# Side-chain changes in a minibinder against a polyhydroxyalkanoic acid system family protein

This site asks a binder to cover a broad nonpolar surface of helices and strands while accommodating the arginines and glutamines around it. The target is a polyhydroxyalkanoic acid system family protein from the Terrabacteria group, and the binder has 67 residues and meets it with two helices.

Target sequence: MPKSTVTVPHTLGKEEALNRLTGLLSQAKAQYGDRITDVHENWTESGGTFSFKAMNFTICGSLDVTDTDVEINGEYPWAAKPFQGTIEATLRERAERLLA

Starting binder sequence: QQQQEEEESEEQRIRRDQLSLVAALKGMAYAAAAAQRMGGESEETRRRIERMMQREMREFDEEIEQQ

Backbone model:
């Protein structure tokens, strides 16, 4: 499986950054209803793993959170490989805003 | 404008940015599905899929710009 890694700096500290991230998929499920299914999350004091199904594809990844950075690791289907650059740039931009 | 966003609820901004990030993840799944259905290798098909993916990623930001 192709993998992608995005690292986003922040000044929130580990606990606040993690707090903003732990509700992410639950908020998405509330917003998108049946368009996002099979939501699974497992959070720790320093990160977590997550997965969900959208458009018949399973998206999964992990997060590593420190006092100064969040590292987002994702796995995606080979069919999405040509779009990796756009996906990474978008994820970085939006995560940067979230963690500002 | 940045001050106006800070004067509005910080929780509202965080929720908005959470949903915006999820939209990016959703766009990735859409691109994968479209590429698998359409072949995904030609330049013309890739550009079409990219436009469709970006449309899926913009749902929240588009609503904000219309205010």
């Amino acid at each position: 499986m192709p993998k992608s890694t995005v690292t986003v700096p922040h000044t929130l500290g580990k606990e606040e950054a993690l707090n903003r991230l732990t509700g992410l998929l639950s908020q998405a499920k509330a917003q998108y209803g049946d368009r996002i299914t099979d939501v699974h999350e497992n959070w720790t004091e320093s990160g977590g793993t997550f997965s969900f199904k959208a458009m018949n594809f399973t998206i999964c990844g992990s997060l590593d959170v420190t006092d100064t950075d969040v590292e987002i690791n994702g796995e995606y289907p080979w069919a999405a490989k040509p779009f990796q650059g756009t996906i990474e740039a978008t994820l970085r931009e939006r995560a940067e805003r979230l963690l500002a | 404008q940045q001050q106006q966003e800070e004067e509005e609820s910080e929780e509202q901004r965080i929720r908005r940015d959470q949903l915006s990030l999820v939209a990016a993840l959703k766009g990735m799944a859409y691109a994968a599905a479209a590429a698998q259905r359409m072949g995904g290798e030609s330049e013309e098909t890739r550009r079409r899929i990219e436009r469709m993916m970006q449309r899926e990623m913009r749902e929240f930001d588009e609503e904000i710009e219309q205010q």

All structures and outcomes here are computed predictions, unverified by measurement. Each mutant is compared with the current lead, initially the starting binder. Residues are the binder's unless assigned to the target.

## Methionine in place of Leu21 and Ile49, asparagine in place of Gln36, alanine in place of Arg58

This mutant is predicted to bind less tightly than the current lead. The original Leu21 sits among target Leu24, Leu91, Arg94 and Ala95, while Gln36 and Ile49 meet target Phe57 and Phe83, respectively. The mutant cannot be placed reliably, leaving the cause open.

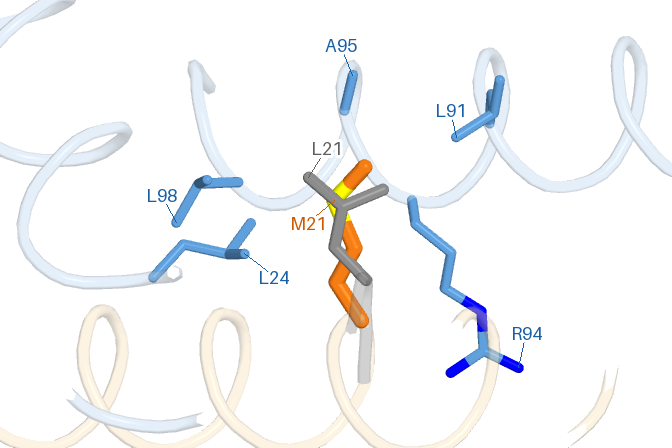
Methionine in place of Leu21 near target Leu24 and Leu91, with the old side chain gray, the new orange and target residues blue. Only one of the repeated predictions is pictured each time, with dashes for its possible hydrogen bonds; the discussion ignores those that don't recur across predictions.

## Glutamine in place of Ser20, isoleucine in place of Ala29, tyrosine in place of Met57, glutamate in place of Asp61

These changes produce far looser predicted binding. In the lead, Ser20 hydrogen-bonds to target Arg94, and Ala29 fits against target Ala54 and Ile59. Every replacement is larger, so crowding is plausible, but no dependable structure shows it.

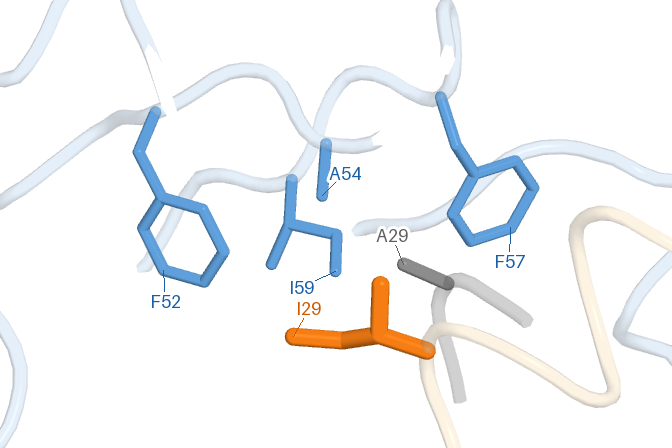
Isoleucine in place of Ala29, near target Ala54 and Ile59.

## Histidine in place of Gln18

The predicted effect on binding is negative. Gln18 hydrogen-bonds to the target's Arg20 backbone and touches its Leu24 and Leu98. Histidine keeps target Leu24 and reaches target Gln27 but gives up the other two contacts, suggesting a poorer fit.

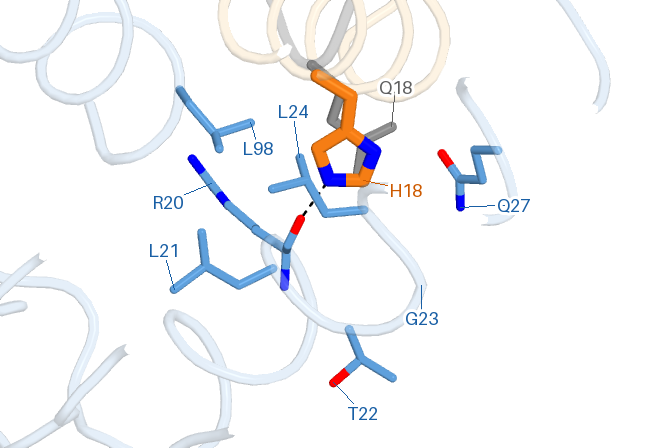
Histidine in place of Gln18, near target Arg20, Leu24, Gln27 and Leu98.

## Methionine in place of Asp17

The expected effect is that binding gets weaker. Both side chains lie against target Arg97 and Leu98. Removing a negative charge beside that arginine may matter, as may the lost hydrogen bond from Arg13 to the target's Ala100 backbone.

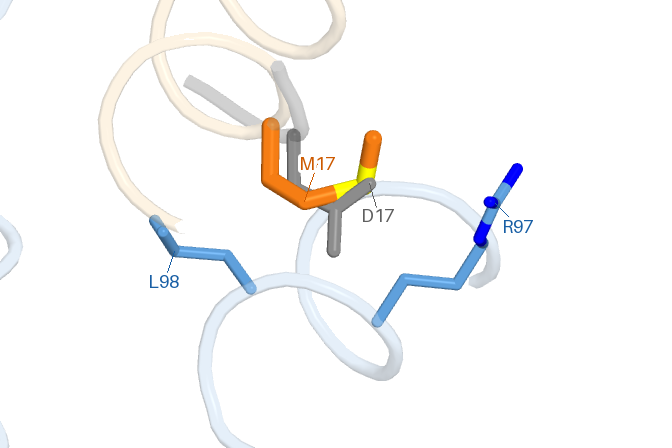
Methionine in place of Asp17, near target Arg97 and Leu98.

## Valine in place of Leu25

The valine mutant is predicted to bind less tightly. From the first helix, leucine reaches target Phe52 and Leu91, whereas valine reaches only the former. Ala29 also loses its packing. The shorter side chain probably underfills this pocket.

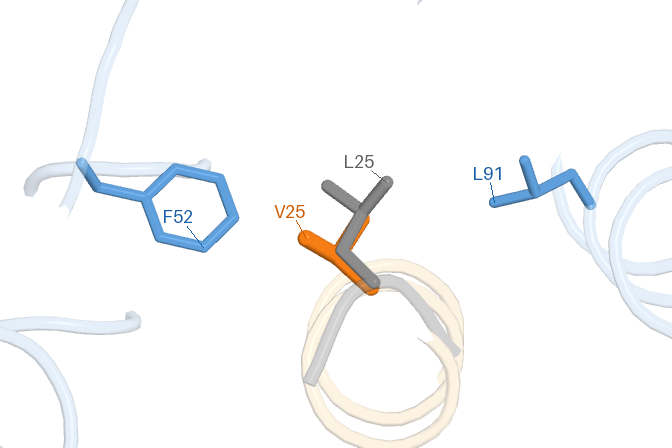
Valine in place of Leu25, near target Phe52 and Leu91.

## Tyrosine in place of Ile14, valine in place of Gln18, methionine in place of Leu21, leucine in place of Ala32

Together these changes produce much looser modelled binding. The original residues run along the first helix, with contacts stretching from target Arg20 to target Phe57 and Pro77. Without a trustworthy complex, no single change can be blamed.

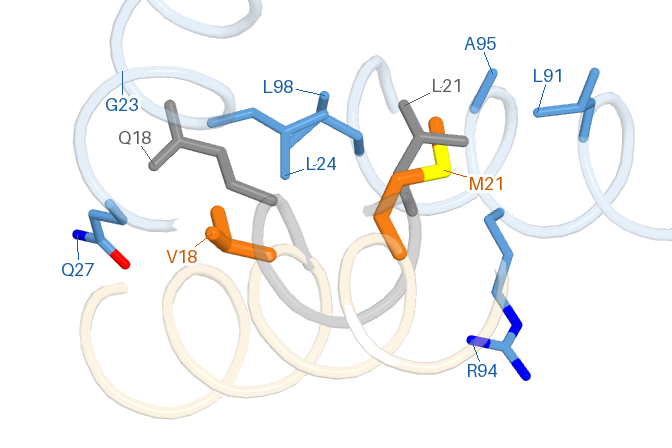
Methionine in place of Leu21 and valine in place of Gln18, near target Leu24, Leu91 and Leu98.

## Glutamate in place of Leu25

The computed effect on binding is strongly negative. The mutant's placement is uncertain, but burying a carboxylate between target Phe52 and Leu91, where leucine sits, would presumably strip away its water without supplying a charged partner.

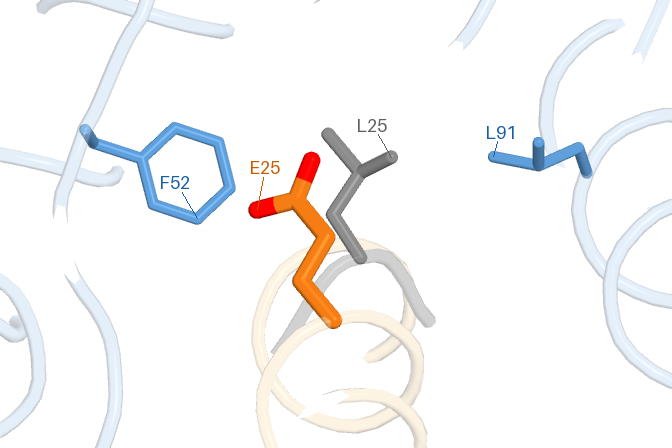
Glutamate in place of Leu25, near target Phe52 and Leu91.

## Leucine in place of Ala31

Binding is expected to get stronger, and this mutant becomes the current lead. Alanine touches only target Phe83, while leucine also reaches target Ile87. Covering more nonpolar surface probably accounts for the gain, although contacts shift elsewhere too.

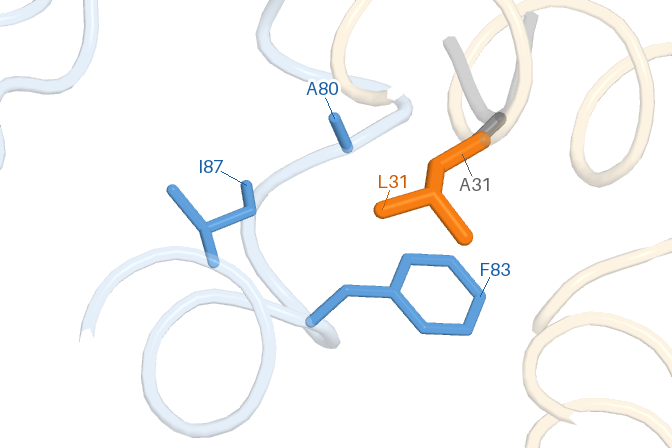
Leucine in place of Ala31, near target Phe83 and Ile87.

## Glycine in place of Ala29, alanine in place of Leu31, methionine in place of Gln36, phenylalanine in place of Met38

The modelled complex is far less tight than the current lead's. Position 29 now only grazes target Ala54 and Ile59, and position 31 loses target Ile87 and most contact with target Phe83. Met36 meets target Phe57, but Phe38 finds no steady partner. Lost packing is a plausible cause.

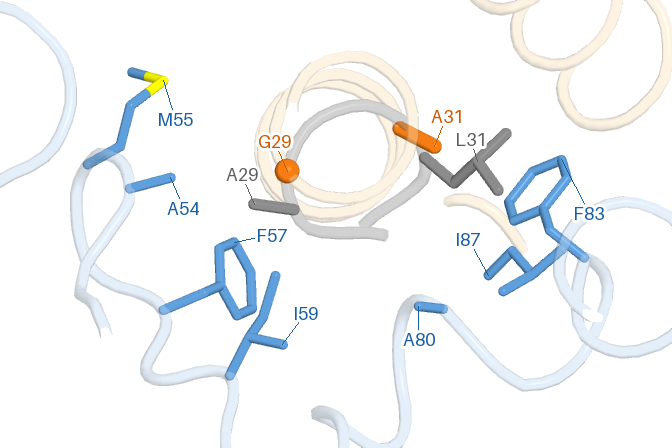
Glycine in place of Ala29 and alanine in place of Leu31, near target Ala54, Ile59, Phe83 and Ile87.

## Methionine in place of Ile14 and Ala33, glutamate in place of Asp17, valine in place of Leu31

This combination produces looser predicted binding. The methionines keep their predecessors' partners, and Glu17 adds a salt bridge to target Arg97. Val31 trades target Ile87 for target Ala80, which may help outweigh that bridge.

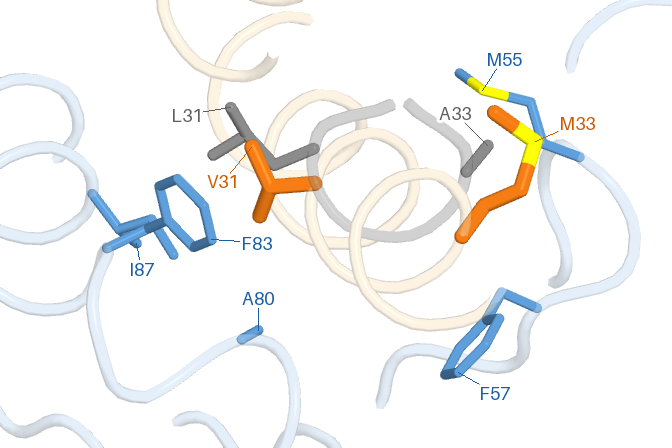
Valine in place of Leu31 and methionine in place of Ala33, near target Met55, Phe57, Phe83 and Ile87.

## Alanine in place of Gly40

The predicted effect on binding is positive, and the change joins the current lead. Glycine in this loop has no lasting target contact, whereas alanine rests against target Phe83. Its methyl group may also restrain the loop.

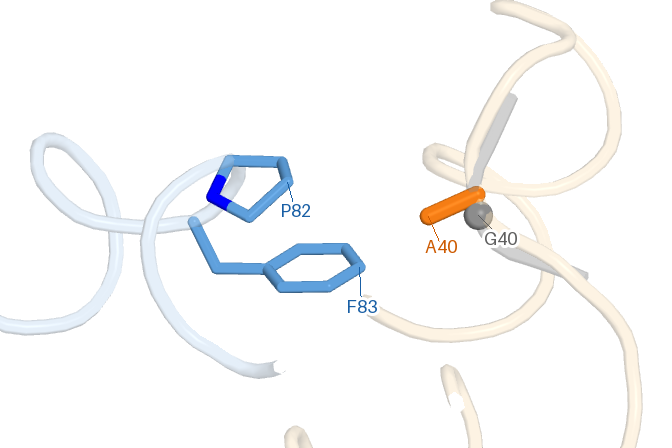
Alanine in place of Gly40, near target Pro82 and Phe83.

## Isoleucine in place of Met28, tryptophan in place of Ala29, tyrosine in place of Ala32, methionine in place of Glu50

Binding is predicted to get weaker. Both aromatic side chains gain partners, but position 28 loses target Ile59 and Tyr76, and position 50 loses its hydrogen bond to target Thr86. Added bulk apparently fails to compensate.

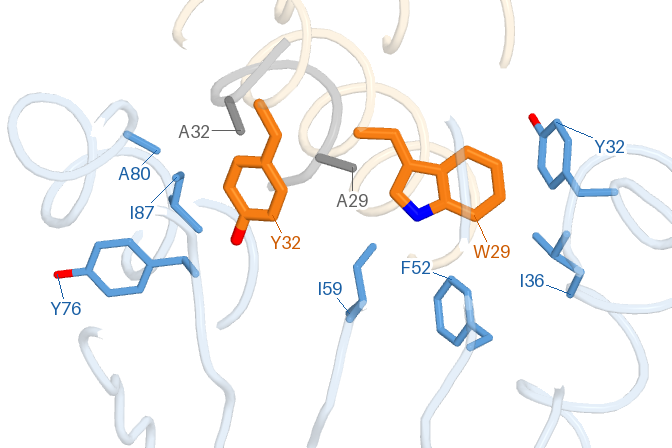
Tyrosine in place of Ala32 and tryptophan in place of Ala29, near target Ile36, Phe52, Tyr76 and Ile87.

## Alanine in place of Glu6, leucine in place of Gln18, methionine in place of Lys26 and Phe60

This mutant is predicted to bind more tightly, and all four changes are carried forward. Met26 reaches target Ile36 and Phe52 and removes a positive charge near target Arg35. Leu18 forfeits glutamine's hydrogen bond but, unlike histidine, retains target Leu98. Met60 keeps target Tyr32, while Ala6 makes no steady contact. A better nonpolar fit is plausible, though no change is tested alone.

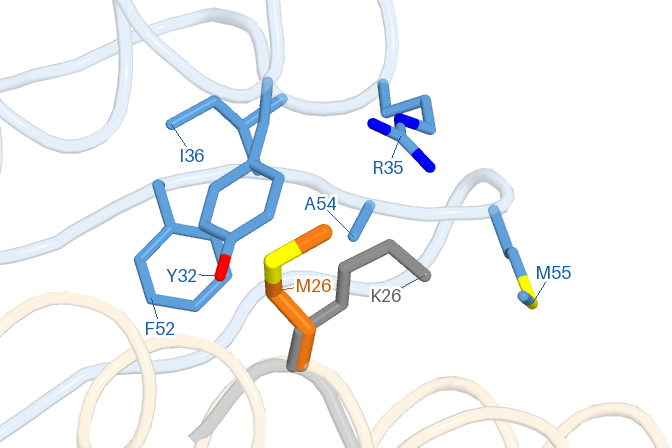
Methionine in place of Lys26, near target Tyr32, Arg35, Ile36 and Phe52.

## Methionine in place of Ala23

This change produces roughly equivalent predicted binding and is not kept. Either side chain only brushes target Tyr32 and Arg94, so the extra length seems to find little to cover.

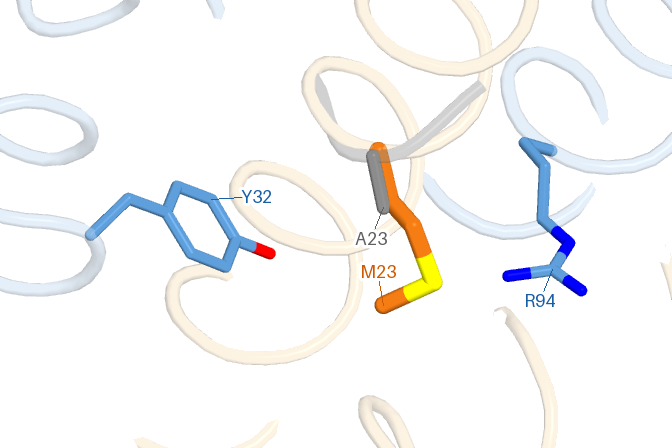
Methionine in place of Ala23, near target Tyr32 and Arg94.

## Leucine in place of Ile14, glutamine in place of Leu25, isoleucine in place of Gln36, aspartate in place of Glu50

The modelled effect on binding is strongly negative, and no reliable complex emerges. An amide may be poorly suited to Leu25's surroundings of target Phe50, Phe52 and Leu91. Aspartate may also be too short to keep Glu50's bond to target Thr86.

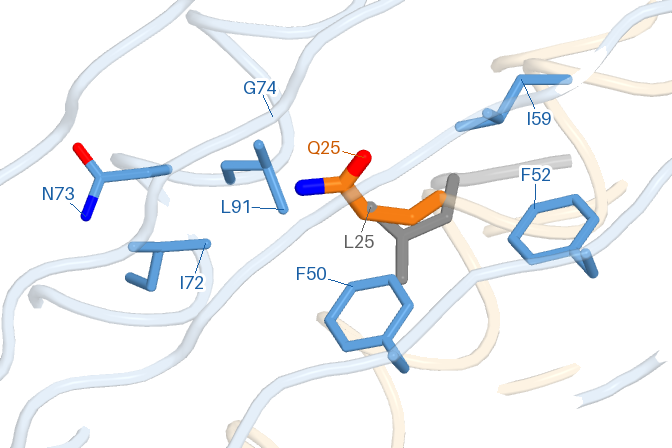
Glutamine in place of Leu25, near target Phe50, Phe52 and Leu91.

## Glutamine in place of Met28 and Ala35, leucine in place of Gln36, valine in place of Ile49

Binding is expected to get much weaker. In the lead, Met28 nestles among target Ile59, Tyr76, Ile87 and Leu91, where a polar amide could be costly. The accompanying changes and an uncertain binding geometry keep that explanation tentative.

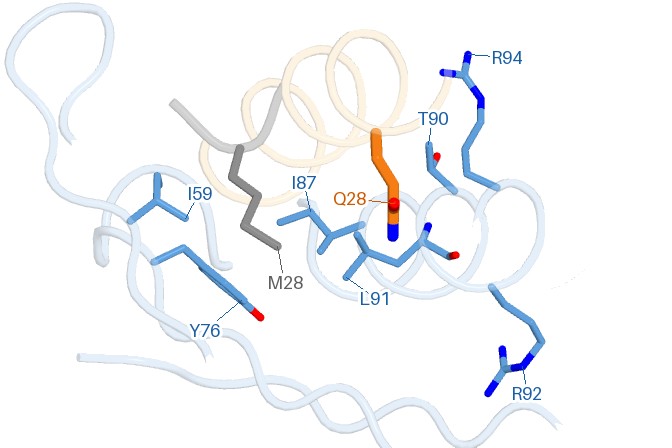
Glutamine in place of Met28, overlaid on the current lead's pose, near target Ile59, Tyr76, Ile87 and Leu91.

## Glycine in place of Ala24, tyrosine in place of Leu25, leucine in place of Met57, valine in place of Ile64

The predicted complex is tighter, making this mutant the current lead. Tyr25 keeps leucine's partners, adds target Ile59, Gly61 and Asn73, and hydrogen-bonds to that asparagine's backbone. Unlike glutamate or glutamine, it offers a large ring for packing, with a polar tip that appears satisfied. Gly24, like alanine, makes little contact, Leu57 shifts from target Thr90 to target Arg94, and Val64 adds target Tyr32. The gain belongs to the four changes together.

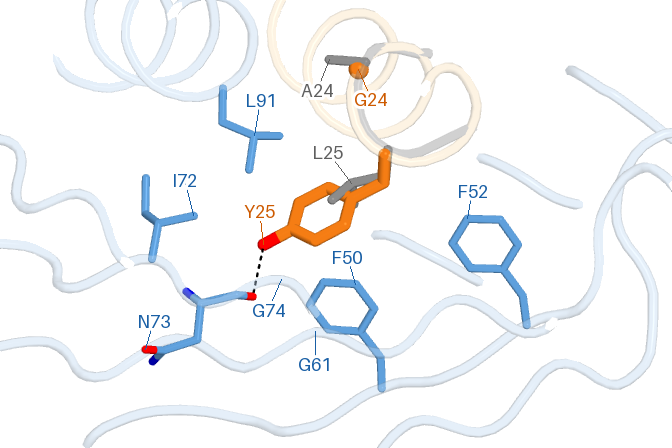
Tyrosine in place of Leu25 and glycine in place of Ala24, near target Phe50, Phe52, Asn73 and Leu91.

## Histidine in place of Arg15, glutamine in place of Glu50, isoleucine in place of Leu57, asparagine in place of Val64

These changes produce far looser computed binding. In the lead, Arg15 and Glu50 hydrogen-bond to target Gln31 and Thr86, respectively, while Leu57 and Val64 supply packing from the second helix. The mutant's structure is too uncertain to show which contacts suffer.

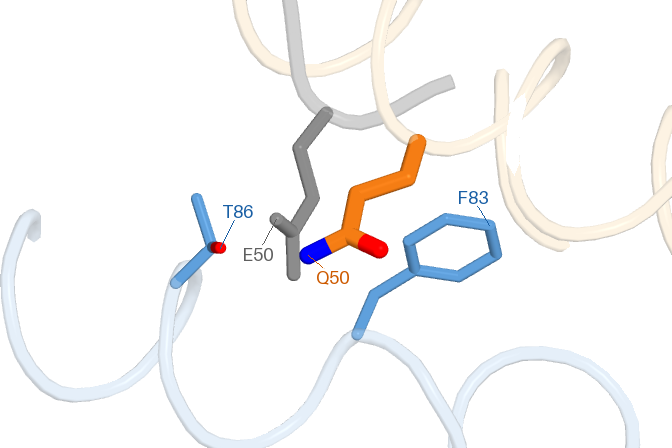
Glutamine in place of Glu50, near target Phe83 and Thr86.

## The final design and what the target wants

The best design carries Ala6, Leu18, Gly24, Tyr25, Met26, Leu31, Ala40, Leu57, Met60 and Val64. It is predicted to bind far better than the starting binder, through a confidently modelled interface.

Final binder sequence: QQQQEAEESEEQRIRRDLLSLVAGYMGMAYLAAAAQRMGAESEETRRRIERMMQRELREMDEEVEQQ

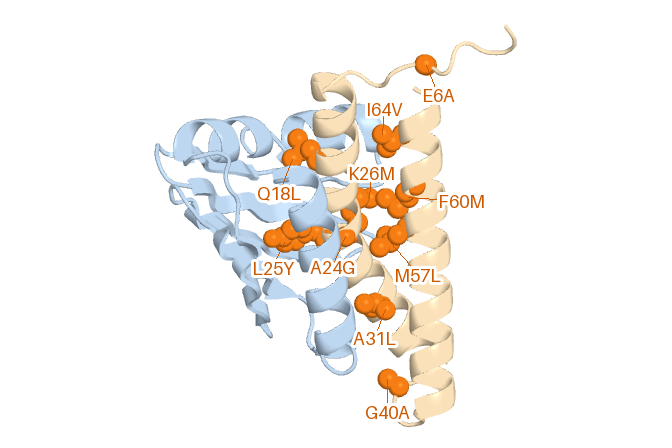
The final complex, with the target pale blue, the binder pale orange and side chains that differ from the start as orange spheres.

The predictions favor a largely nonpolar face on the first helix, built from Leu18, Leu21, Tyr25, Met26, Met28 and Leu31. Single changes support a sizeable, uncharged side chain at 25, leucine at 31 to span target Phe83 and Ile87, and alanine over glycine at loop position 40. Tyrosine at 25 and methionine at 26 are supported only in combination with other changes.

Around this core, the predictions favor keeping polar partners: Asp17 beside target Arg97, Ser20 bonded to target Arg94 and, tentatively, Glu50 bonded to target Thr86. They disfavor valine or glutamate at 25, histidine at 18 and methionine at 17. With less certainty, because the changes come in groups, they also argue against glutamine at 25 or 28 and against replacing the small alanines at 29 and 32.